Mutational analysis of a nanobody designed against an NlpC/P60 family protein

The target was an NlpC/P60 family protein from Arcobacter sp. FWKO B, possibly a single domain of it.

Target sequence: MLLQKRFYLVKRVISACLLFLTTTLISDPLNSAEPSVFTETHDTKQAPLEVKNNQNFVEDVKTFLDTEYKKLQDKILEFAFSFLGQGYKFGASAKSAKTDCSLYTKNVFAKLGIDLPRTSFEQSNLGKLVSKDELQVGDLLFFRTYKRTPSHVGIYIGDNQMIHASFNSNEVKIDSLDKKYYKDRFLFAKRVI

Starting nanobody (numbered sequentially, not by an antibody scheme): QVQLVESGGGLVQAGGSLRLSCAASGSVRNIRLMGWYRQAPGKQREVVATSSRSGIINYADSVKGRFTISRDNDKNTVDLQMNNLKPEDTADYYCRALQLGPSYKVYDYWGQGTQVTVSS

Predicted structure:
Amino acid sequence: MLLQKRFYLVKRVISACLLFLTTTLISDPLNSAEPSVFTETHDTKQAPLEVKNNQNFVEDVKTFLDTEYKKLQDKILEFAFSFLGQGYKFGASAKSAKTDCSLYTKNVFAKLGIDLPRTSFEQSNLGKLVSKDELQVGDLLFFRTYKRTPSHVGIYIGDNQMIHASFNSNEVKIDSLDKKYYKDRFLFAKRVI
Amino acid sequence: QVQLVESGGGLVQAGGSLRLSCAASGSVRNIRLMGWYRQAPGKQREVVATSSRSGIINYADSVKGRFTISRDNDKNTVDLQMNNLKPEDTADYYCRALQLGPSYKVYDYWGQGTQVTVSS
Repeated sequence: MLLQKRFYLVKRVISACLLFLTTTLISDPLNSAEPSVFTETHDTKQAPLEVKNNQNFVEDVKTFLDTEYKKLQDKILEFAFSFLGQGYKFGASAKSAKTDCSLYTKNVFAKLGIDLPRTSFEQSNLGKLVSKDELQVGDLLFFRTYKRTPSHVGIYIGDNQMIHASFNSNEVKIDSLDKKYYKDRFLFAKRVI
Repeated sequence: QVQLVESGGGLVQAGGSLRLSCAASGSVRNIRLMGWYRQAPGKQREVVATSSRSGIINYADSVKGRFTISRDNDKNTVDLQMNNLKPEDTADYYCRALQLGPSYKVYDYWGQGTQVTVSS
């Protein structure tokens, strides 16, 4: 859990640094293919190595971040699936044997060290807005059901599917986003990882 | 495809014990969840116990402390040890396996079920 939090924070910091580095690399006139030892002065000793190493470094960091993100997505699936068939109760508490839609998402993400708020409406205000064609495993999906505002939440698990605590089935289950009920009620998605 | 073979059901007196076993065979790669579900006459099917590939275990409250699930990822088996059985445990018990395929496609497999009857 602590290691996952550290990788999450490192990913955000590295992503910001990566954007900065690519901007500075574009303005660097030292992108010539000449031998890297050309800058032998102590102050510029790193410049040609940094240019070559910055390109390799950027690719290596991207590969590392992609790998760690996929590991995080796999853990989300593990925790989400572990609750399949758990009973549903509207307004369930942490002491209840049953769950509801936003308590379910809260419980799954708590295993990753991410503390989501208790209600679907509050959860809908977190994270980055994600368009439907950019959905990734772990994105939160928000729907209007018994209210016109966000009143239901699920976790995207790929293949146009979600896992959620379903009122209609009284359990945690997997449903397709192509079902008319969910297609007609979908509002937006949020990325919190 | 995956085939689930169940065994261990039967008739037992209240307070007794039974052990259910389920083995998955066929294309058993990447089975993410295995578990036991039950359906009593006139009731909806409900979860009894589940075990994820990484060892995350959940129990229904009605069976906590009495039932124990165990999973062997190498053999692709899941067992349910049922102790201190009660008449309300009488049901058809089903093995389930959830397999994740390419592009995150979910395949959901069920066994044929095994009857457990607990007499008072």

All structures and binding outcomes described here were computed, and none was measured in an assay.

(1) R53S was introduced into CDR2 of the starting nanobody, which served as the initial reference. Binder Arg53 had only grazed Asp74 and Glu78, two acidic residues on a target helix. The mutation was predicted to be neutral, and the reference was unchanged. Ser53 kept a marginal contact with target Glu78. The arginine had formed no salt bridge in this structure, so there was probably little to lose by shortening it.

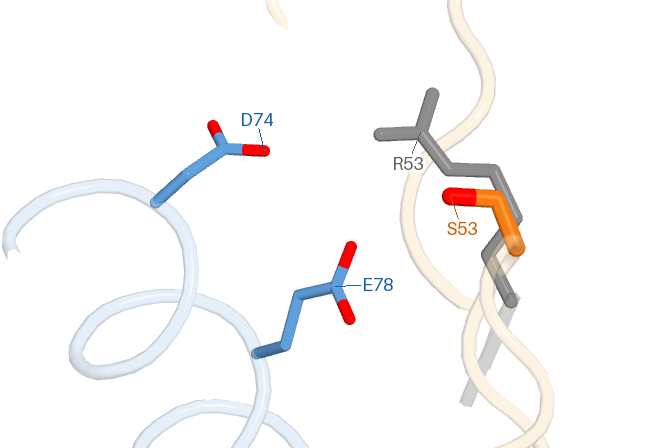
Close-up of R53S with target Asp74 and Glu78, showing the old side chain in gray, the new one in orange and target residues in blue. Each close-up shows one of several predicted models, with close polar atoms joined by dashes; only those that persist from model to model count as bonds in the text.

(2) L33S/R96K altered CDR1 and CDR3. Binder Leu33 had packed against target Phe81 and Leu84, while binder Arg96 had brushed the same leucine. The mutant underperformed in silico and was set aside. It could not be placed on the target with confidence, so no new contacts could be assigned. A small polar serine would cover these hydrophobic residues poorly, although the lysine may also have contributed.

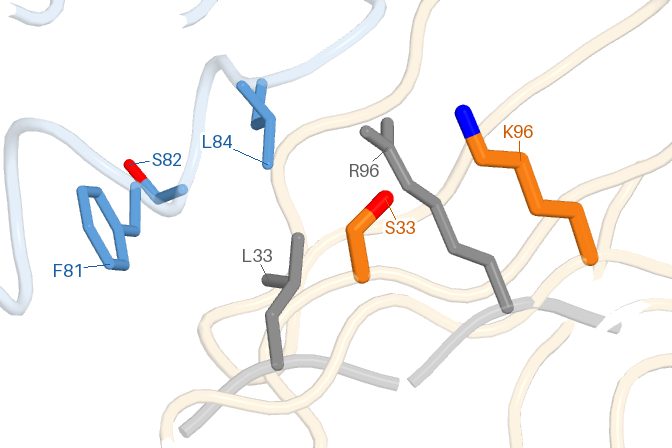
Close-up of L33S/R96K with target Phe81, Ser82 and Leu84.

(3) S54R/N58D changed two hydrogen-bonding residues of CDR2. Binder Ser54 had bonded to target Glu78 through both backbone and side chain, and binder Asn58 to the backbone and side chain of target Ser82. The calculation disfavored this mutant, which was not kept. No reliable binding geometry emerged. Aspartate lacks the amide donor of asparagine, and arginine may have been too bulky at position 54 despite the nearby negative charge. The two effects could not be separated.

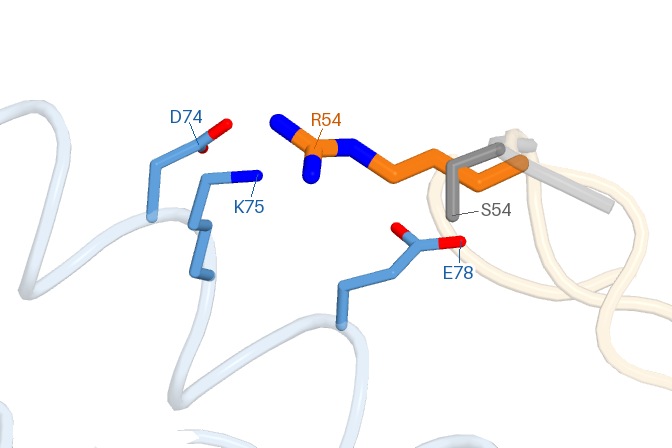
Close-up of S54R with target Asp74, Lys75 and Glu78.

(4) R29F/S54G replaced binder Arg29 in CDR1, which had no persistent contact with the target, and removed the side chain of binder Ser54, a hydrogen-bond partner of target Glu78. The mutant came out ahead in the prediction and became the reference. Phe29 made no lasting contact either, and Gly54 retained the backbone bond to target Glu78. Glycine may have let the loop settle more easily against the helix, but the contacts did not explain the gain, and neither mutation could be credited alone.

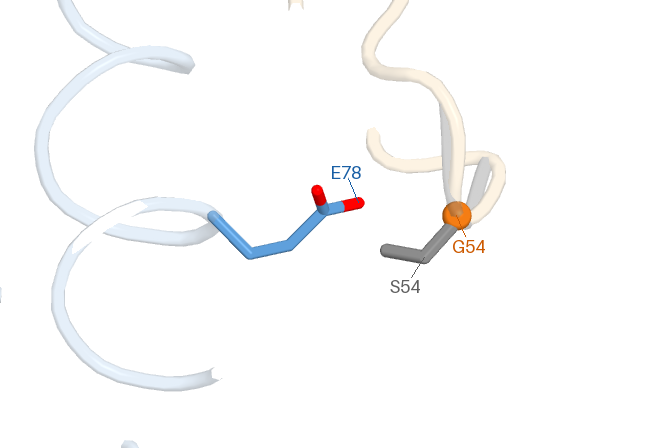
Close-up of S54G with target Glu78.

(5) L33F/R96I was made in this new reference, where binder Leu33 lay against target Phe81 and Leu84, and binder Arg96 against target Leu84. The pair was predicted to be strongly deleterious and was discarded. The mutant had no dependable placement on the target. Both replacements were hydrophobic, which suggested that hydrophobicity alone did not satisfy this patch. Together with L33S/R96K, the result pointed to a need for the original shapes at one or both positions.

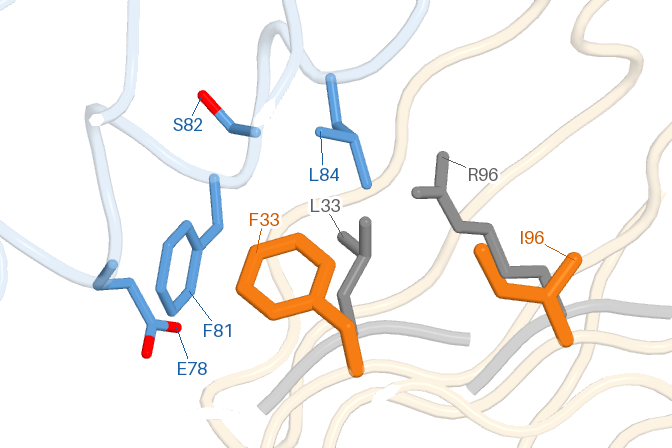
Close-up of L33F/R96I with target Glu78, Phe81, Ser82 and Leu84.

(6) R32Y/K105R involved two basic residues. Binder Arg32 in CDR1 had formed salt bridges with target Asp74 and Glu78, hydrogen-bonded to the Asp74 backbone and packed against target Phe81. Binder Lys105 in CDR3 had rested on target Asp159 and formed a salt bridge with it. The mutant fell far behind in the prediction and was dropped. Its binding mode was too uncertain to yield contacts. Since K105R preserved the charge, the loss of Arg32 was the more plausible cause, though it was not tested alone.

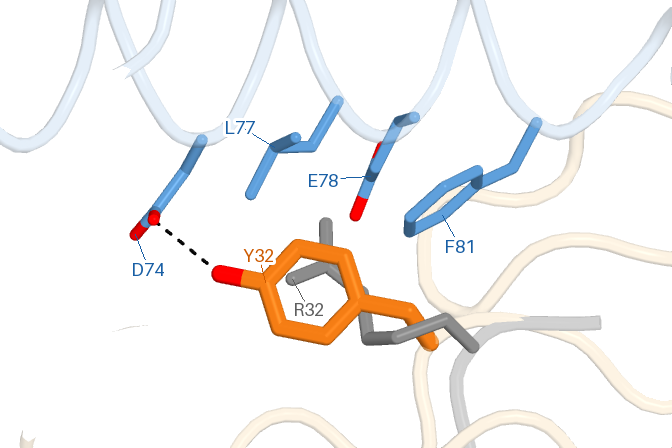
Close-up of R32Y with target Asp74, Leu77, Glu78 and Phe81.

(7) R32L/R53H removed binder Arg32, with its contacts to target Asp74, Glu78 and Phe81, along with binder Arg53, which in this reference formed a salt bridge with target Asp74. The mutant underperformed by a wide margin in silico, and the reference stood. Again the complex could not be modelled confidently. Leucine is uncharged and histidine is mostly so at neutral pH, so the acidic face of the target helix was probably left without charged partners.

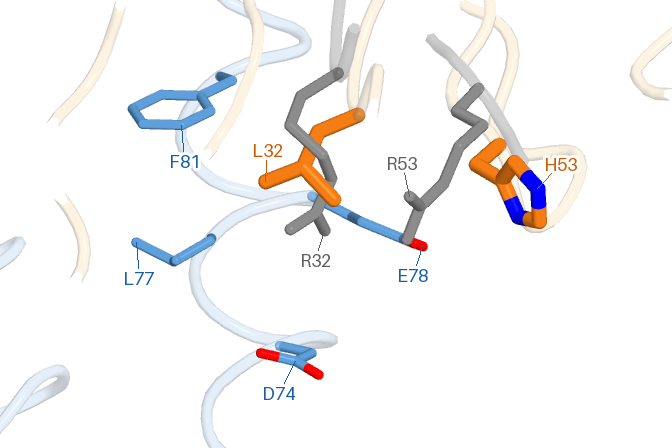
Close-up of R32L/R53H with target Asp74, Leu77, Glu78 and Phe81.

(8) R53F/G54V put hydrophobic side chains at adjacent CDR2 positions. Binder Arg53 had paired with target Asp74, and the backbone of binder Gly54 had bonded to target Glu78. The combination was predicted to be harmful and was not adopted. The salt bridge disappeared, the backbone bond to Glu78 now came from Phe53, and Val54 merely packed against the glutamate. Binder Leu98 also lost contact with target Ile174. Bulky nonpolar groups may have suited these carboxylates poorly or shifted the loop.

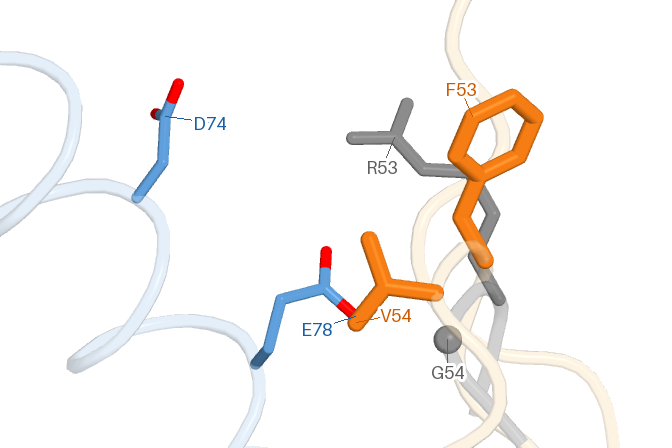
Close-up of R53F/G54V with target Asp74 and Glu78.

(9) L100T/Y104S reduced the bulk of CDR3. Binder Leu100 had made only glancing contact with target Leu77, whereas binder Tyr104 had packed against target Leu77, Val137 and Gly158. The mutations were predicted to be harmless, but with no clear gain they were not carried forward. Thr100 had no steady partner, and Ser104 just reached target Ile157. Binder Val106 gained a backbone hydrogen bond to target Gln161, while binder Arg53 lost its salt bridge to target Asp74 and binder Arg32 its bond to that residue's backbone. The tyrosine's packing thus appeared dispensable, or was offset by the new bond.

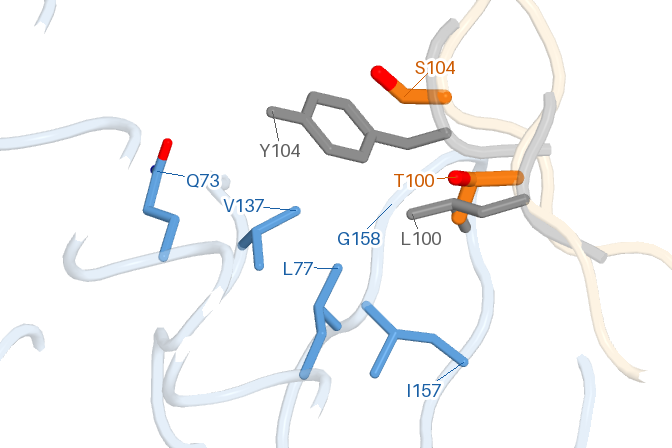
Close-up of L100T/Y104S with target Gln73, Leu77, Val137, Ile157 and Gly158.

(10) G54P was tested alone, at the CDR2 position whose backbone had hydrogen-bonded to target Glu78. It was disfavored by the calculation, and glycine was retained. Pro54 made no sustained contact. Binder Ser52 exchanged its bond to the Glu78 side chain for one to that residue's backbone and packed against target Ser82. The contacts of binder Arg53 with target Asp74 and binder Leu98 with target Ile174 were also lost. Proline has no amide hydrogen to donate and restricts the backbone, either of which could have disturbed the loop's grip on the glutamate.

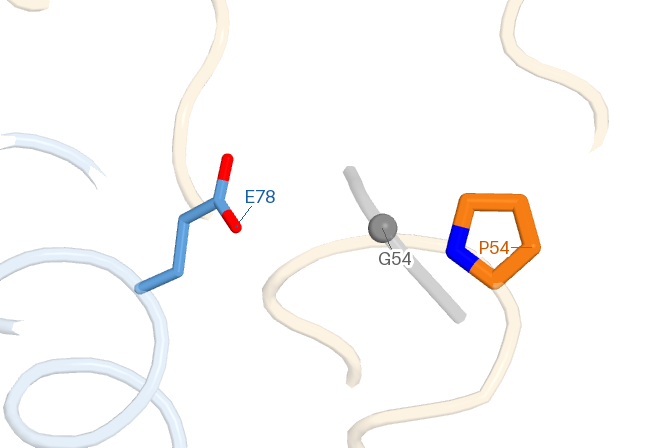
Close-up of G54P with target Glu78.

(11) S52T/G101S modified binder Ser52 in CDR2, which had hydrogen-bonded to target Glu78, and binder Gly101 in CDR3, which had no regular partner. This mutant greatly outperformed the reference in silico and replaced it. Thr52 kept the hydrogen bond and added packing against target Glu78 and Ser82, while Ser101 remained without a stable contact. Target Phe81 gained a contact with binder Leu100 and lost the one with binder Leu33. The threonine methyl plausibly filled a small gap against the helix, although this pair alone could not exclude an effect of Ser101 on CDR3.

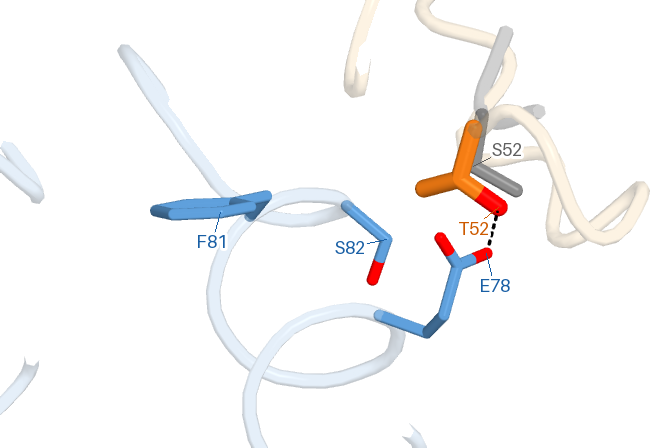
Close-up of S52T with target Glu78, Phe81 and Ser82.

(12) R53V/I56K was introduced into the updated reference. In CDR2, binder Arg53 had formed a salt bridge with target Asp74, and binder Ile56 had packed across target Glu78, Phe79 and Ser82. The prediction placed the mutant far behind, and it was rejected. Val53 scarcely reached Glu78, and Lys56 packed only against Phe79, forming no salt bridge. Binder Leu98 and Leu100 lost their contacts with target Ile174 and Phe81, respectively. Because R53S had been tolerated, the loss of the branched isoleucine was a reasonable suspect, but that earlier test had used a different background.

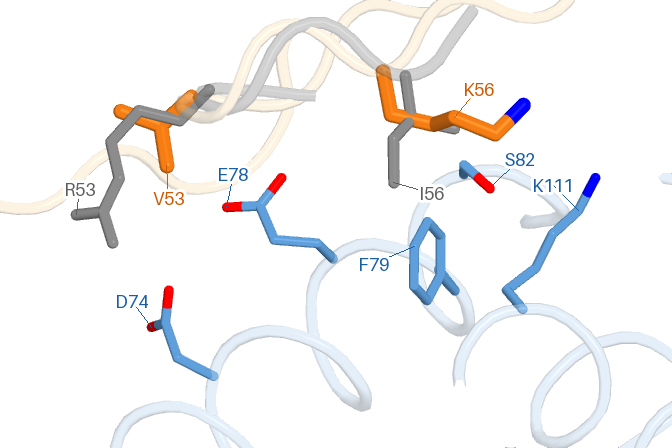
Close-up of R53V/I56K with target Asp74, Glu78, Phe79, Ser82 and Lys111.

(13) T52V exchanged a hydroxyl for a methyl group with little change in shape. Binder Thr52 had hydrogen-bonded to target Glu78 and packed against it and target Ser82. This single mutation was predicted to be highly deleterious, so threonine stayed. Val52 packed against target Glu78, Phe81 and Ser82 but could not form the hydrogen bond. Glu78 also lost its salt bridge with binder Arg32 and its bond to the backbone of binder Gly54, and binder Ile56 withdrew from Ser82. New contacts of binder Leu33 with target Phe81 and binder Lys105 with target Asp159 did not compensate. The hydroxyl therefore seemed to hold Glu78 in place for its other partners.

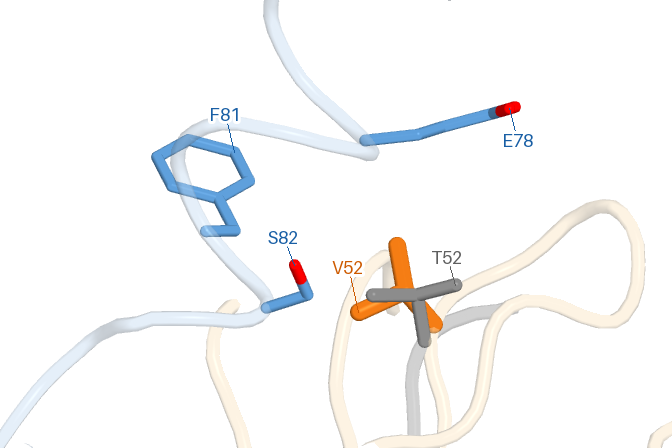
Close-up of T52V with target Glu78, Phe81 and Ser82.

(14) R32Q/Y59R removed a positive charge from CDR1 and added one to CDR2. Binder Arg32 had bridged target Asp74 and Glu78 and packed against target Leu77 and Phe81, while binder Tyr59 had lightly touched target Gln86. The mutant underperformed in silico and was not retained. Gln32 kept only the Phe81 packing, and Arg59 found no consistent partner. Binder Asn58 lost its side-chain bond and packing with target Ser82, and binder Tyr104 gained a hydrogen bond to target Lys70. Every mutant lacking Arg32 had fared worse, consistent with a need for its charge, though each carried a second mutation.

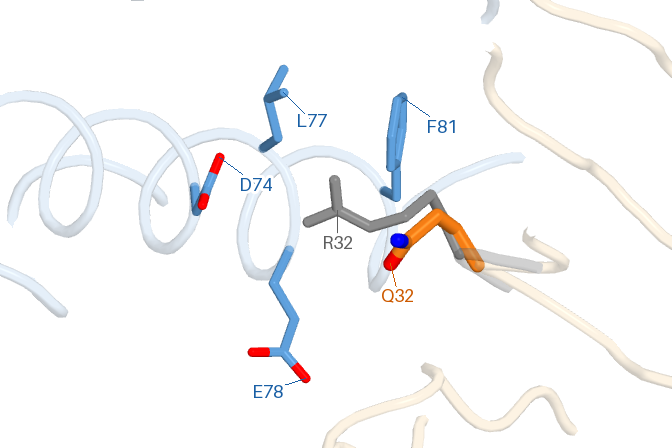
Close-up of R32Q with target Asp74, Leu77, Glu78 and Phe81.

(15) V106T placed a hydroxyl in CDR3, where binder Val106 had packed against Gln161 and Ile174 on target strands. The mutation was predicted to be beneficial, and the mutant became the reference. Thr106 gave up the Ile174 contact but both packed against and hydrogen-bonded to Gln161. Binder framework residue Tyr37 gained packing on target Leu84, while binder Leu100 left target Phe81. The gain probably came from giving the glutamine amide a polar partner while preserving the branched shape of valine.

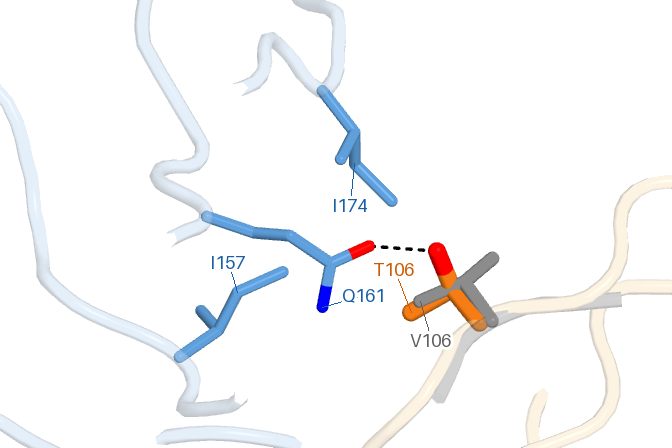
Close-up of V106T with target Ile157, Gln161 and Ile174.

(16) T52S/T106V restored two starting residues. Binder Thr52 had bonded to target Glu78 and packed against it and target Ser82, and binder Thr106 had bonded to and packed against target Gln161. The calculation strongly disfavored the mutant, leaving the reference in place. Ser52 kept its hydrogen bond without the packing, and Val106 kept its Gln161 packing without the bond. Binder Tyr37 and Asn58 lost packing on target Leu84 and Ser82, respectively, while binder Leu33 regained target Phe81. The drop was larger than the gain from V106T and occurred with Ser101 still present, which supported a contribution from the Thr52 methyl.

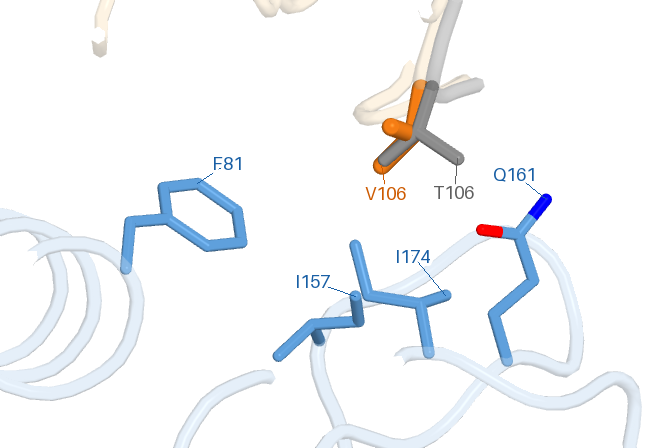
Close-up of T106V with target Phe81, Ile157, Gln161 and Ile174.

The best design overall was mutant 15, which carried R29F/S52T/S54G/G101S/V106T. It far outperformed the starting nanobody in silico, and its interface was predicted with confidence.

Final nanobody: QVQLVESGGGLVQAGGSLRLSCAASGSVFNIRLMGWYRQAPGKQREVVATSTRGGIINYADSVKGRFTISRDNDKNTVDLQMNNLKPEDTADYYCRALQLSPSYKTYDYWGQGTQVTVSS

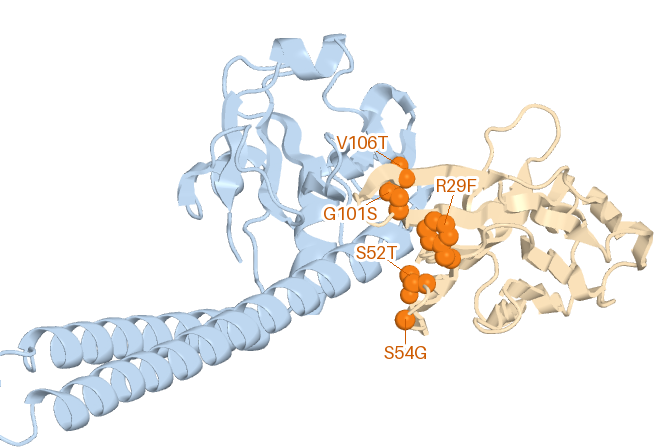
The whole final complex, with the target in pale blue, the binder in pale orange and the side chains that differ from the start as orange spheres.

The predictions favored a binder centered on the target helix bearing Asp74, Glu78, Phe81 and Ser82. They preferred arginine at binder position 32, pairing with both carboxylates, and threonine at 52, supplying a hydroxyl for Glu78 and a methyl for packing. Glycine at 54 preserved a backbone bond to the same glutamate. The best design also kept binder Ile56 against the helix, Thr50 and Asn58 bonded to target Ser82, and Leu33, Tyr37, Arg96 and Leu98 over the hydrophobic patch of target Phe81, Leu84 and Ile174, although none of these was tested singly. Beside that patch, target Gln161 was better matched by threonine than by valine at binder position 106.

The clearest changes to avoid, according to the calculations, were valine at binder position 52, proline at 54 and a return to valine at 106. Paired mutations further argued against uncharged residues at 32, bulky side chains at 54, lysine at 56, aspartate at 58 and reshaping positions 33 and 96. Binder positions 100 and 104 appeared more permissive, as did 53 in the starting design.